User: The target is the endolytic peptidoglycan transglycosylase RlpA: MPLRHAARAALACLALAGSVPCAQAEVASWYGSGHRTANGERFAPDGLTAAHRSLPFGTRVRVTYGRRSVVVRINDRGPFIAGRAIDLSRGAARAIGLSGVGRVHLAILG

The starting antibody Fv, numbered sequentially along each chain, is: VH: QVQLLQSGAELVRPGSSVKISCKASGYDLDDYFMHWVKQRPGQGLEWIGQISAFFGAAHYNGNFRDKATLTADKSSSTAYMHLSSLTSEDSAVYFCARANGSDHPFDYWGQGTLVTVSA VL: DIQMTQSPASLSVSVGETVTITCRASENINNALIWYQQKQGKSPQLLVYAASNLADGVPSRFSGSGSGTQYSLKINSLQSEDFGSYYCQHLGLLTFTFGAGTKLEIK

Modelled complex:
Amino acid sequence: MPLRHAARAALACLALAGSVPCAQAEVASWYGSGHRTANGERFAPDGLTAAHRSLPFGTRVRVTYGRRSVVVRINDRGPFIAGRAIDLSRGAARAIGLSGVGRVHLAILG
Amino acid sequence: QVQLLQSGAELVRPGSSVKISCKASGYDLDDYFMHWVKQRPGQGLEWIGQISAFFGAAHYNGNFRDKATLTADKSSSTAYMHLSSLTSEDSAVYFCARANGSDHPFDYWGQGTLVTVSA
Amino acid sequence: DIQMTQSPASLSVSVGETVTITCRASENINNALIWYQQKQGKSPQLLVYAASNLADGVPSRFSGSGSGTQYSLKINSLQSEDFGSYYCQHLGLLTFTFGAGTKLEIK
């Protein structure tokens, strides 16, 4: 089954119609250097990859920053500072214009 | 062999401006953020802002948005901070410091640049 | 903005003593806390990141701890090279707030 079923967390809100999902923005950062990622690959800073604390390696995630999106493959672990959800490769950050730290929406694609 | 070498001390008059350089060696400037930090005599550290040479984009502490302008020159591997409309409150040591990502600790620091604003 | 309250402001101690410096945040900062050491006349150096991880080359007599709103840096068996100032720093989303510092002086 798709990994996204957990994303149907109950939305309080206003569940006036009873099924409006509440997406909560998560914090993203990016990094530009490294040697090998946690799954053993050589880090390619201009690739479309990301670090995540717990998603399985190979998971594809759509990352949306404002009006732009990029799909990344999880190949690394981190960020380990609590309150940060994902650390993007430089190439992924460039694709969505994330020049610093920002709030993003994450959609797990499988 | 990472080194951040800053420009020398400045003695300047109120109302003038100064541009401080921070030359990076031992790594590619595009791979890291450069931060700037102020330390007034006998006082603590105050974050000014960060710049990504790769994006050409800077983010500032709101207290410095009208005071500091951060730039970077990839070809000379040098980051710059321009301070405008100087007053005695701007007399301080200014440090550059790098970080591996947009939200990472400052792992290497320059030696500091003393700016003295005196009538 | 998150405020960082660092204590004590200064401390006079002898070589061989154990020292604890604290940093309190105005709200939960989820271990997004860094410690730096600044020796007299020098630039700061990274000691601890993510509240408890020692940076490369930092002696094991240093340790960081804490969670939530309260964090500590401990120096066991103080050495003469440990005198100077210590700063905590919060890594915020749009801000990078330093504590006011602790000056560690020879008794």

Expert: Every structure and change in binding described here is predicted, not measured.

User: Can you tell me whether heavy S52G+N100E damages the interface?

Expert: Yes, predicted binding suffers greatly. Heavy S52 originally grazes target W30 and S99, and heavy N100 skims target Y31, G32 and S33. The candidate has no reliable modelled placement, so contacts cannot explain the loss.

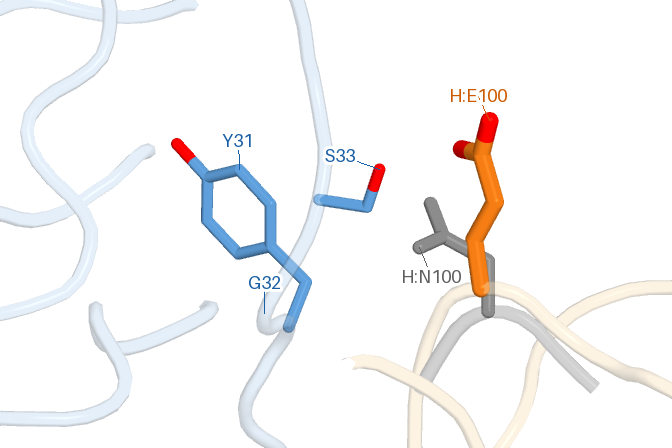
Heavy N100E is shown with the old side chain gray, the new one orange, and target Y31, G32 and S33 blue. These views use one predicted model apiece and draw its polar contacts as dashes; the text counts only contacts that most of the models share.

User: If the baseline acquires heavy D31Y, which way does binding move?

Expert: Upward, by prediction. Heavy D31, in CDR-H1, rests against target G32 and forms a salt bridge with target R90. Tyrosine gives up that bridge but lies against target G32, P45 and R90, while neighbouring heavy D30 takes over the charge pairing. The ring probably adds buried surface at little electrostatic cost. This becomes the baseline.

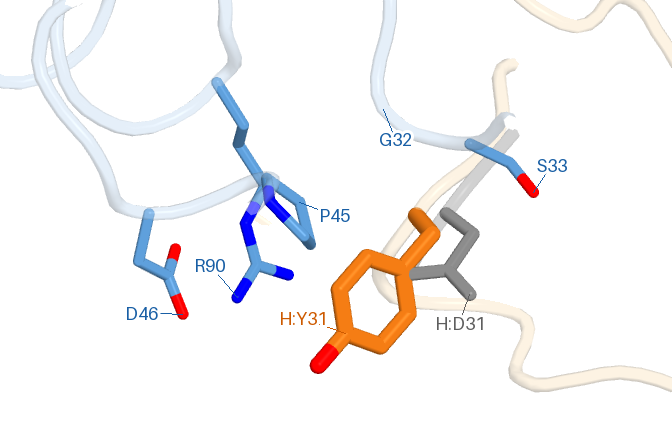
Heavy D31Y is shown with target G32, P45 and R90.

User: With light N30D, would you call the binder stronger or weaker?

Expert: Neither; predicted binding is comparable, and the baseline stays. This CDR-L1 residue still touches target A82 but loses their backbone hydrogen bond. Light L91 gains contact with target I81, which may compensate.

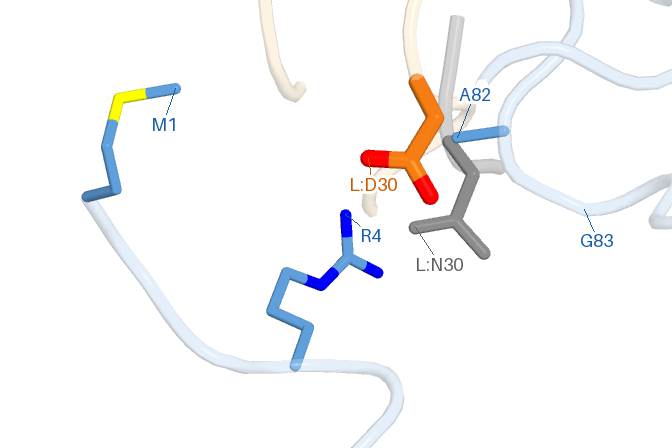
Light N30D is shown with target A82 and G83.

User: Claim: heavy Y32N+N100K and the baseline bind about equally. True or false?

Expert: False; the candidate is predicted to bind better, and both substitutions carry forward. Heavy N32 keeps the hydrogen bond to target S33 without the tyrosine's packing. Heavy K100, in CDR-H3, keeps the backbone bond to target G32 and still leans on target S33, but loses a hydrogen bond to the latter's backbone. These contacts do not explain the gain, and neither substitution can take the credit alone.

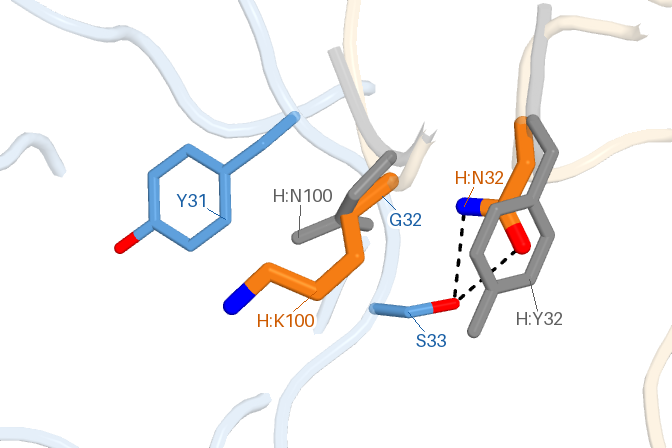
Heavy Y32N+N100K is shown with target Y31, G32 and S33.

User: For heavy Y31K+G101S, what is the direction of any change in binding?

Expert: Sharply downward in the prediction, with no dependable bound structure. Lysine replaces the ring lying against target G32, P45 and R90, and might repel that arginine. Serine might crowd the spot where heavy G101 brushes target W30 and Y31. Both explanations are conjecture.

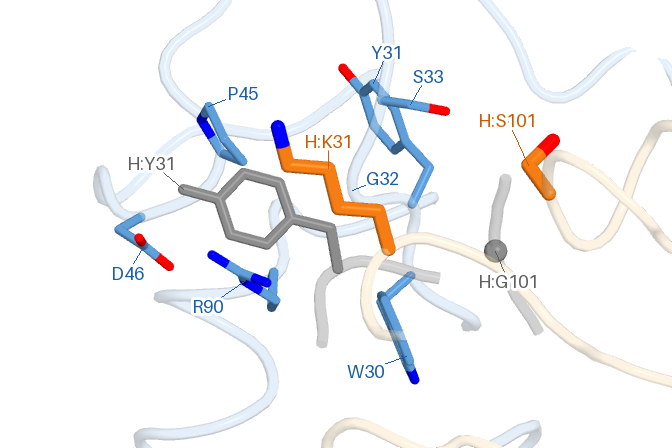
Heavy Y31K+G101S is shown with target W30, Y31, P45 and R90.

User: Does heavy K100N + light L93R harm the interface?

Expert: Yes, binding is expected to suffer badly. The restored heavy N100 hydrogen-bonds to the backbone of target G32 and S33. In CDR-L3, a leucine with only glancing contacts becomes an arginine near target R103, suggesting repulsion. Heavy D30 also loses its salt bridge, and heavy S102 loses hydrogen bonds to target W30 and G100. Either substitution could contribute.

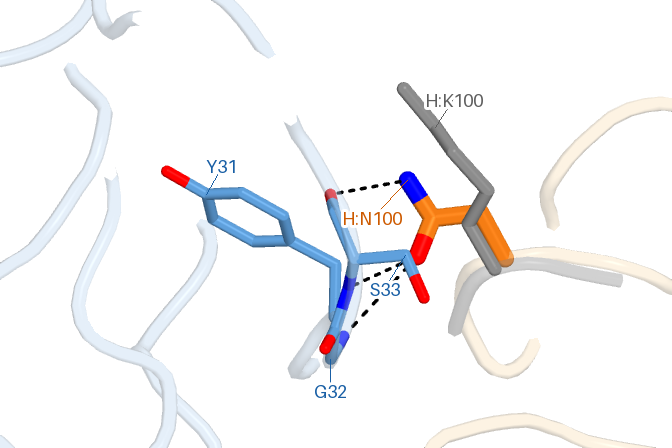
Heavy K100N is shown with target Y31, G32 and S33.

User: Suppose the baseline takes on heavy F55Y. Where does binding go?

Expert: Down, according to the prediction. Heavy F55, in CDR-H2, nestles among target W30, A93, R94, G97, L98 and S99. Tyrosine adds hydrogen bonds to the backbone of target A93 and L98, but loses packing against target A93, R94 and G97. This pocket seems to value a snug nonpolar ring over an added hydroxyl.

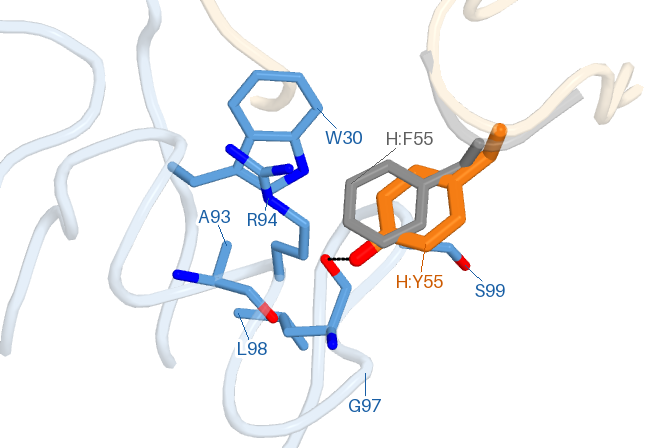
Heavy F55Y is shown with target W30, A93, R94 and L98.

User: Would heavy F33I+S102N make a stronger or weaker binder?

Expert: Much weaker, as modelled. Heavy I33 touches target W30, as the phenylalanine does. Heavy N102 keeps the backbone pairing with target W30 and reaches target V101, but lacks serine's additional hydrogen bonds to the backbone of target W30 and G100. Losing that small hydroxyl may matter, though its effect cannot be separated from losing the ring.

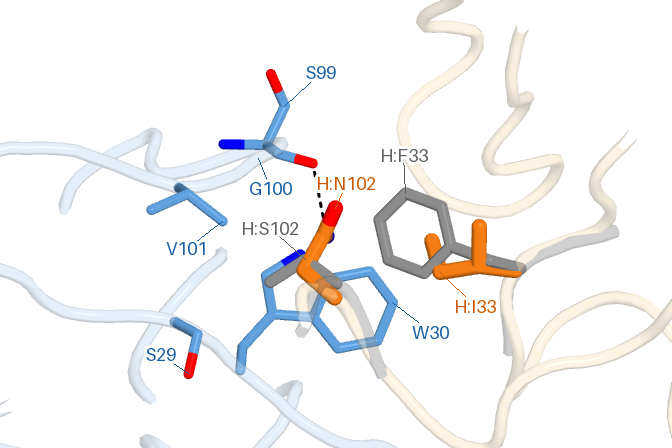
Heavy F33I+S102N is shown with target W30, G100 and V101.

User: True or false: heavy S102D+D103T binds about as well as the baseline?

Expert: False; computed binding is far worse. The salt bridge to target R84 shifts from heavy position 103 to 102, and heavy T103 meets target P79, I81 and D87. The serine's hydrogen bonds to target W30 and G100 disappear, so the new contacts may come at the cost of anchoring CDR-H3.

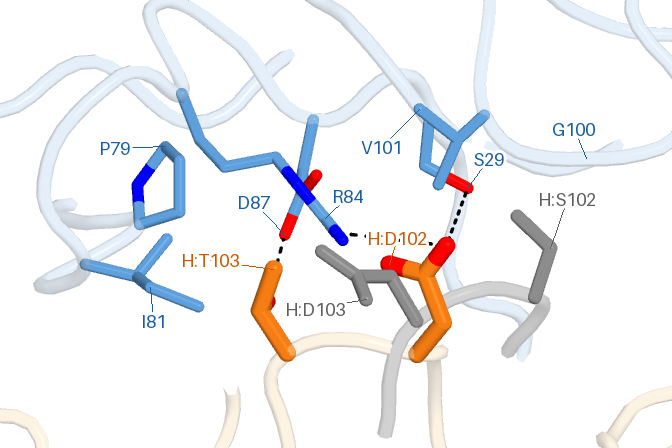
Heavy S102D+D103T is shown with target S29, R84, D87 and G100.

User: Indicate the direction of any binding change for heavy A57T + light L94N.

Expert: Upward: predicted binding improves greatly. Heavy T57, in CDR-H2, settles against target S99, which alanine hardly reaches. Light L94, in CDR-L3, has no consistent partner, whereas asparagine touches target V101 and hydrogen-bonds to its backbone. Both plausibly put underused positions to work, in unknown shares. The pair joins the baseline.

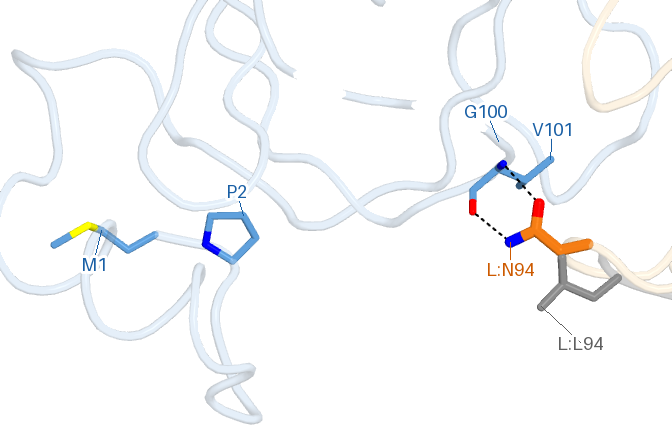
Light L94N is shown with target G100 and V101.

User: Is light N94S damaging to the interface?

Expert: Yes, modelled binding weakens. Serine loses both the hydrogen bond and the packing with target V101, and heavy T57 loses contact with target S99. Although polar, serine is probably too short to stand in for asparagine.

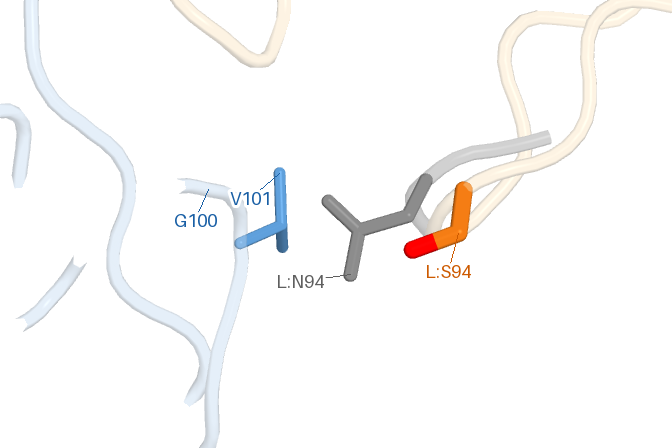
Light N94S is shown with target G100 and V101.

User: If heavy D103E + light N31G is added, which way does binding move?

Expert: Steeply downward, by prediction. Heavy E103 retains the salt bridge to target R84 and contact with target V101. Light G31 loses asparagine's hydrogen bond to the backbone of target A82 and only grazes target I81. That loss, a looser CDR-L1 or strain from the longer acid could each be responsible.

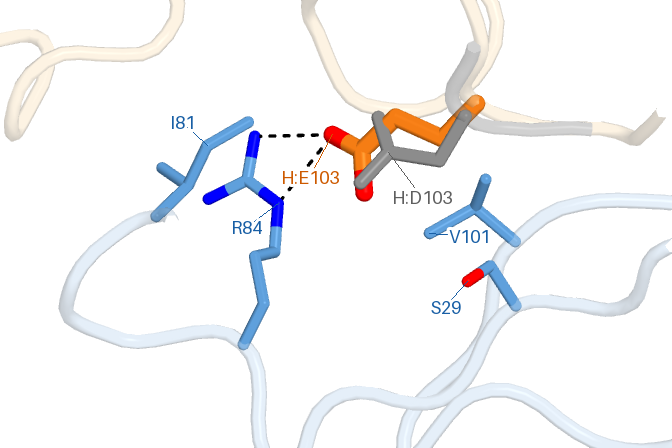
Heavy D103E is shown with target R84 and V101.

User: Is the binder stronger or weaker with heavy D103N?

Expert: Weaker, in the prediction. Asparagine still sits against target R84 and V101, but a neutral hydrogen bond replaces the salt bridge to that arginine. Since the shape hardly changes, the negative charge appears to matter.

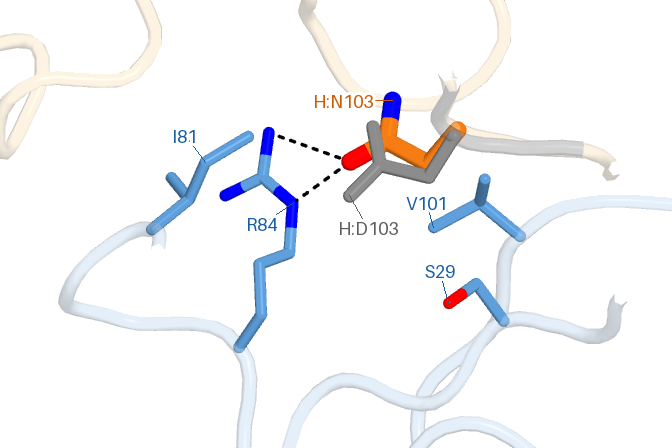
Heavy D103N is shown with target R84 and V101.

User: Claim: heavy F33R + light N94D leaves binding about equal. True or false?

Expert: False; the candidate is expected to bind far worse. Heavy R33 preserves contact with target W30 and adds a hydrogen bond to the backbone of target S99, but light D94 loses hold of target V101. Aspartate lacks asparagine's hydrogen-bond donor, and burying arginine may also be costly.

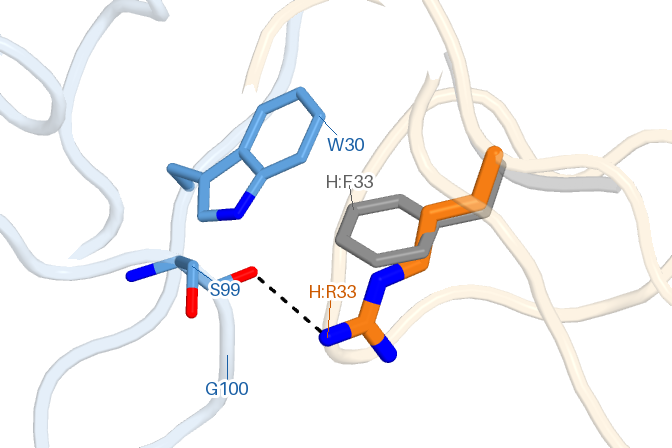
Heavy F33R is shown with target W30, S99 and G100.

User: For heavy F54P, which direction does binding take, if any?

Expert: No clear change is predicted, so the baseline stands. Heavy F54, in CDR-H2, lies along target R90 and R94, while proline touches target W30 instead. Heavy Y31 gains a hydrogen bond to target D46, perhaps offsetting the lost contacts.

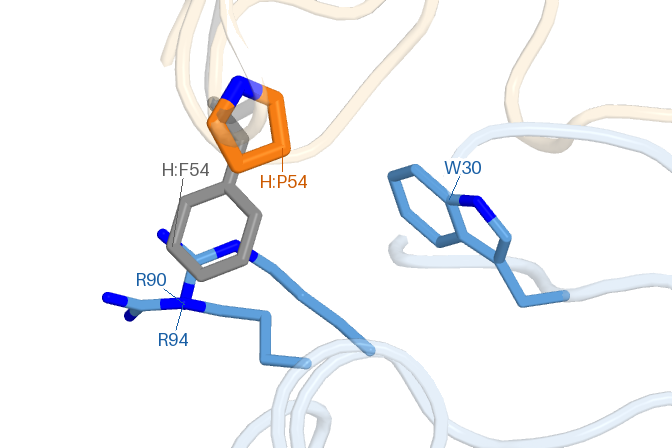
Heavy F54P is shown with target W30, R90 and R94.

User: Which design is best overall, and what does this target want?

Expert: The best carries heavy D31Y+Y32N+A57T+N100K and light L94N, and is predicted to bind far better than the start: VH: QVQLLQSGAELVRPGSSVKISCKASGYDLDYNFMHWVKQRPGQGLEWIGQISAFFGTAHYNGNFRDKATLTADKSSSTAYMHLSSLTSEDSAVYFCARAKGSDHPFDYWGQGTLVTVSA VL: DIQMTQSPASLSVSVGETVTITCRASENINNALIWYQQKQGKSPQLLVYAASNLADGVPSRFSGSGSGTQYSLKINSLQSEDFGSYYCQHLGLNTFTFGAGTKLEIK

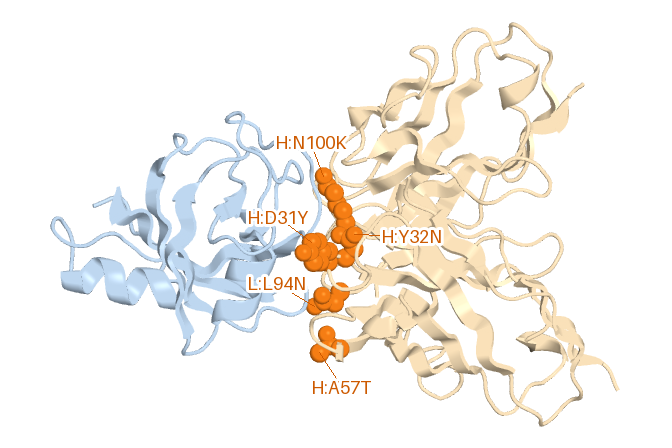
The final complex shows the target in pale blue and the binder in pale orange, with substituted side chains as orange spheres.

The predictions favor aromatic packing from tyrosine at heavy 31, against target P45 and R90, and phenylalanine at heavy 55, beside target W30 and L98. They favor aspartate at heavy 103 facing target R84, and asparagine at light 94 reaching the backbone of target V101. Paired substitutions give less direct support for heavy S102 bonding to target backbone, heavy F33 on target W30, heavy T57 on target S99, and heavy N32 with K100 around target S33.

Light 30 tolerates aspartate, and heavy 54 tolerates proline. The predictions disfavor adding a hydroxyl at heavy 55, neutralizing heavy 103, shortening light 94 and, more tentatively, placing positive charge near target R90 or R103.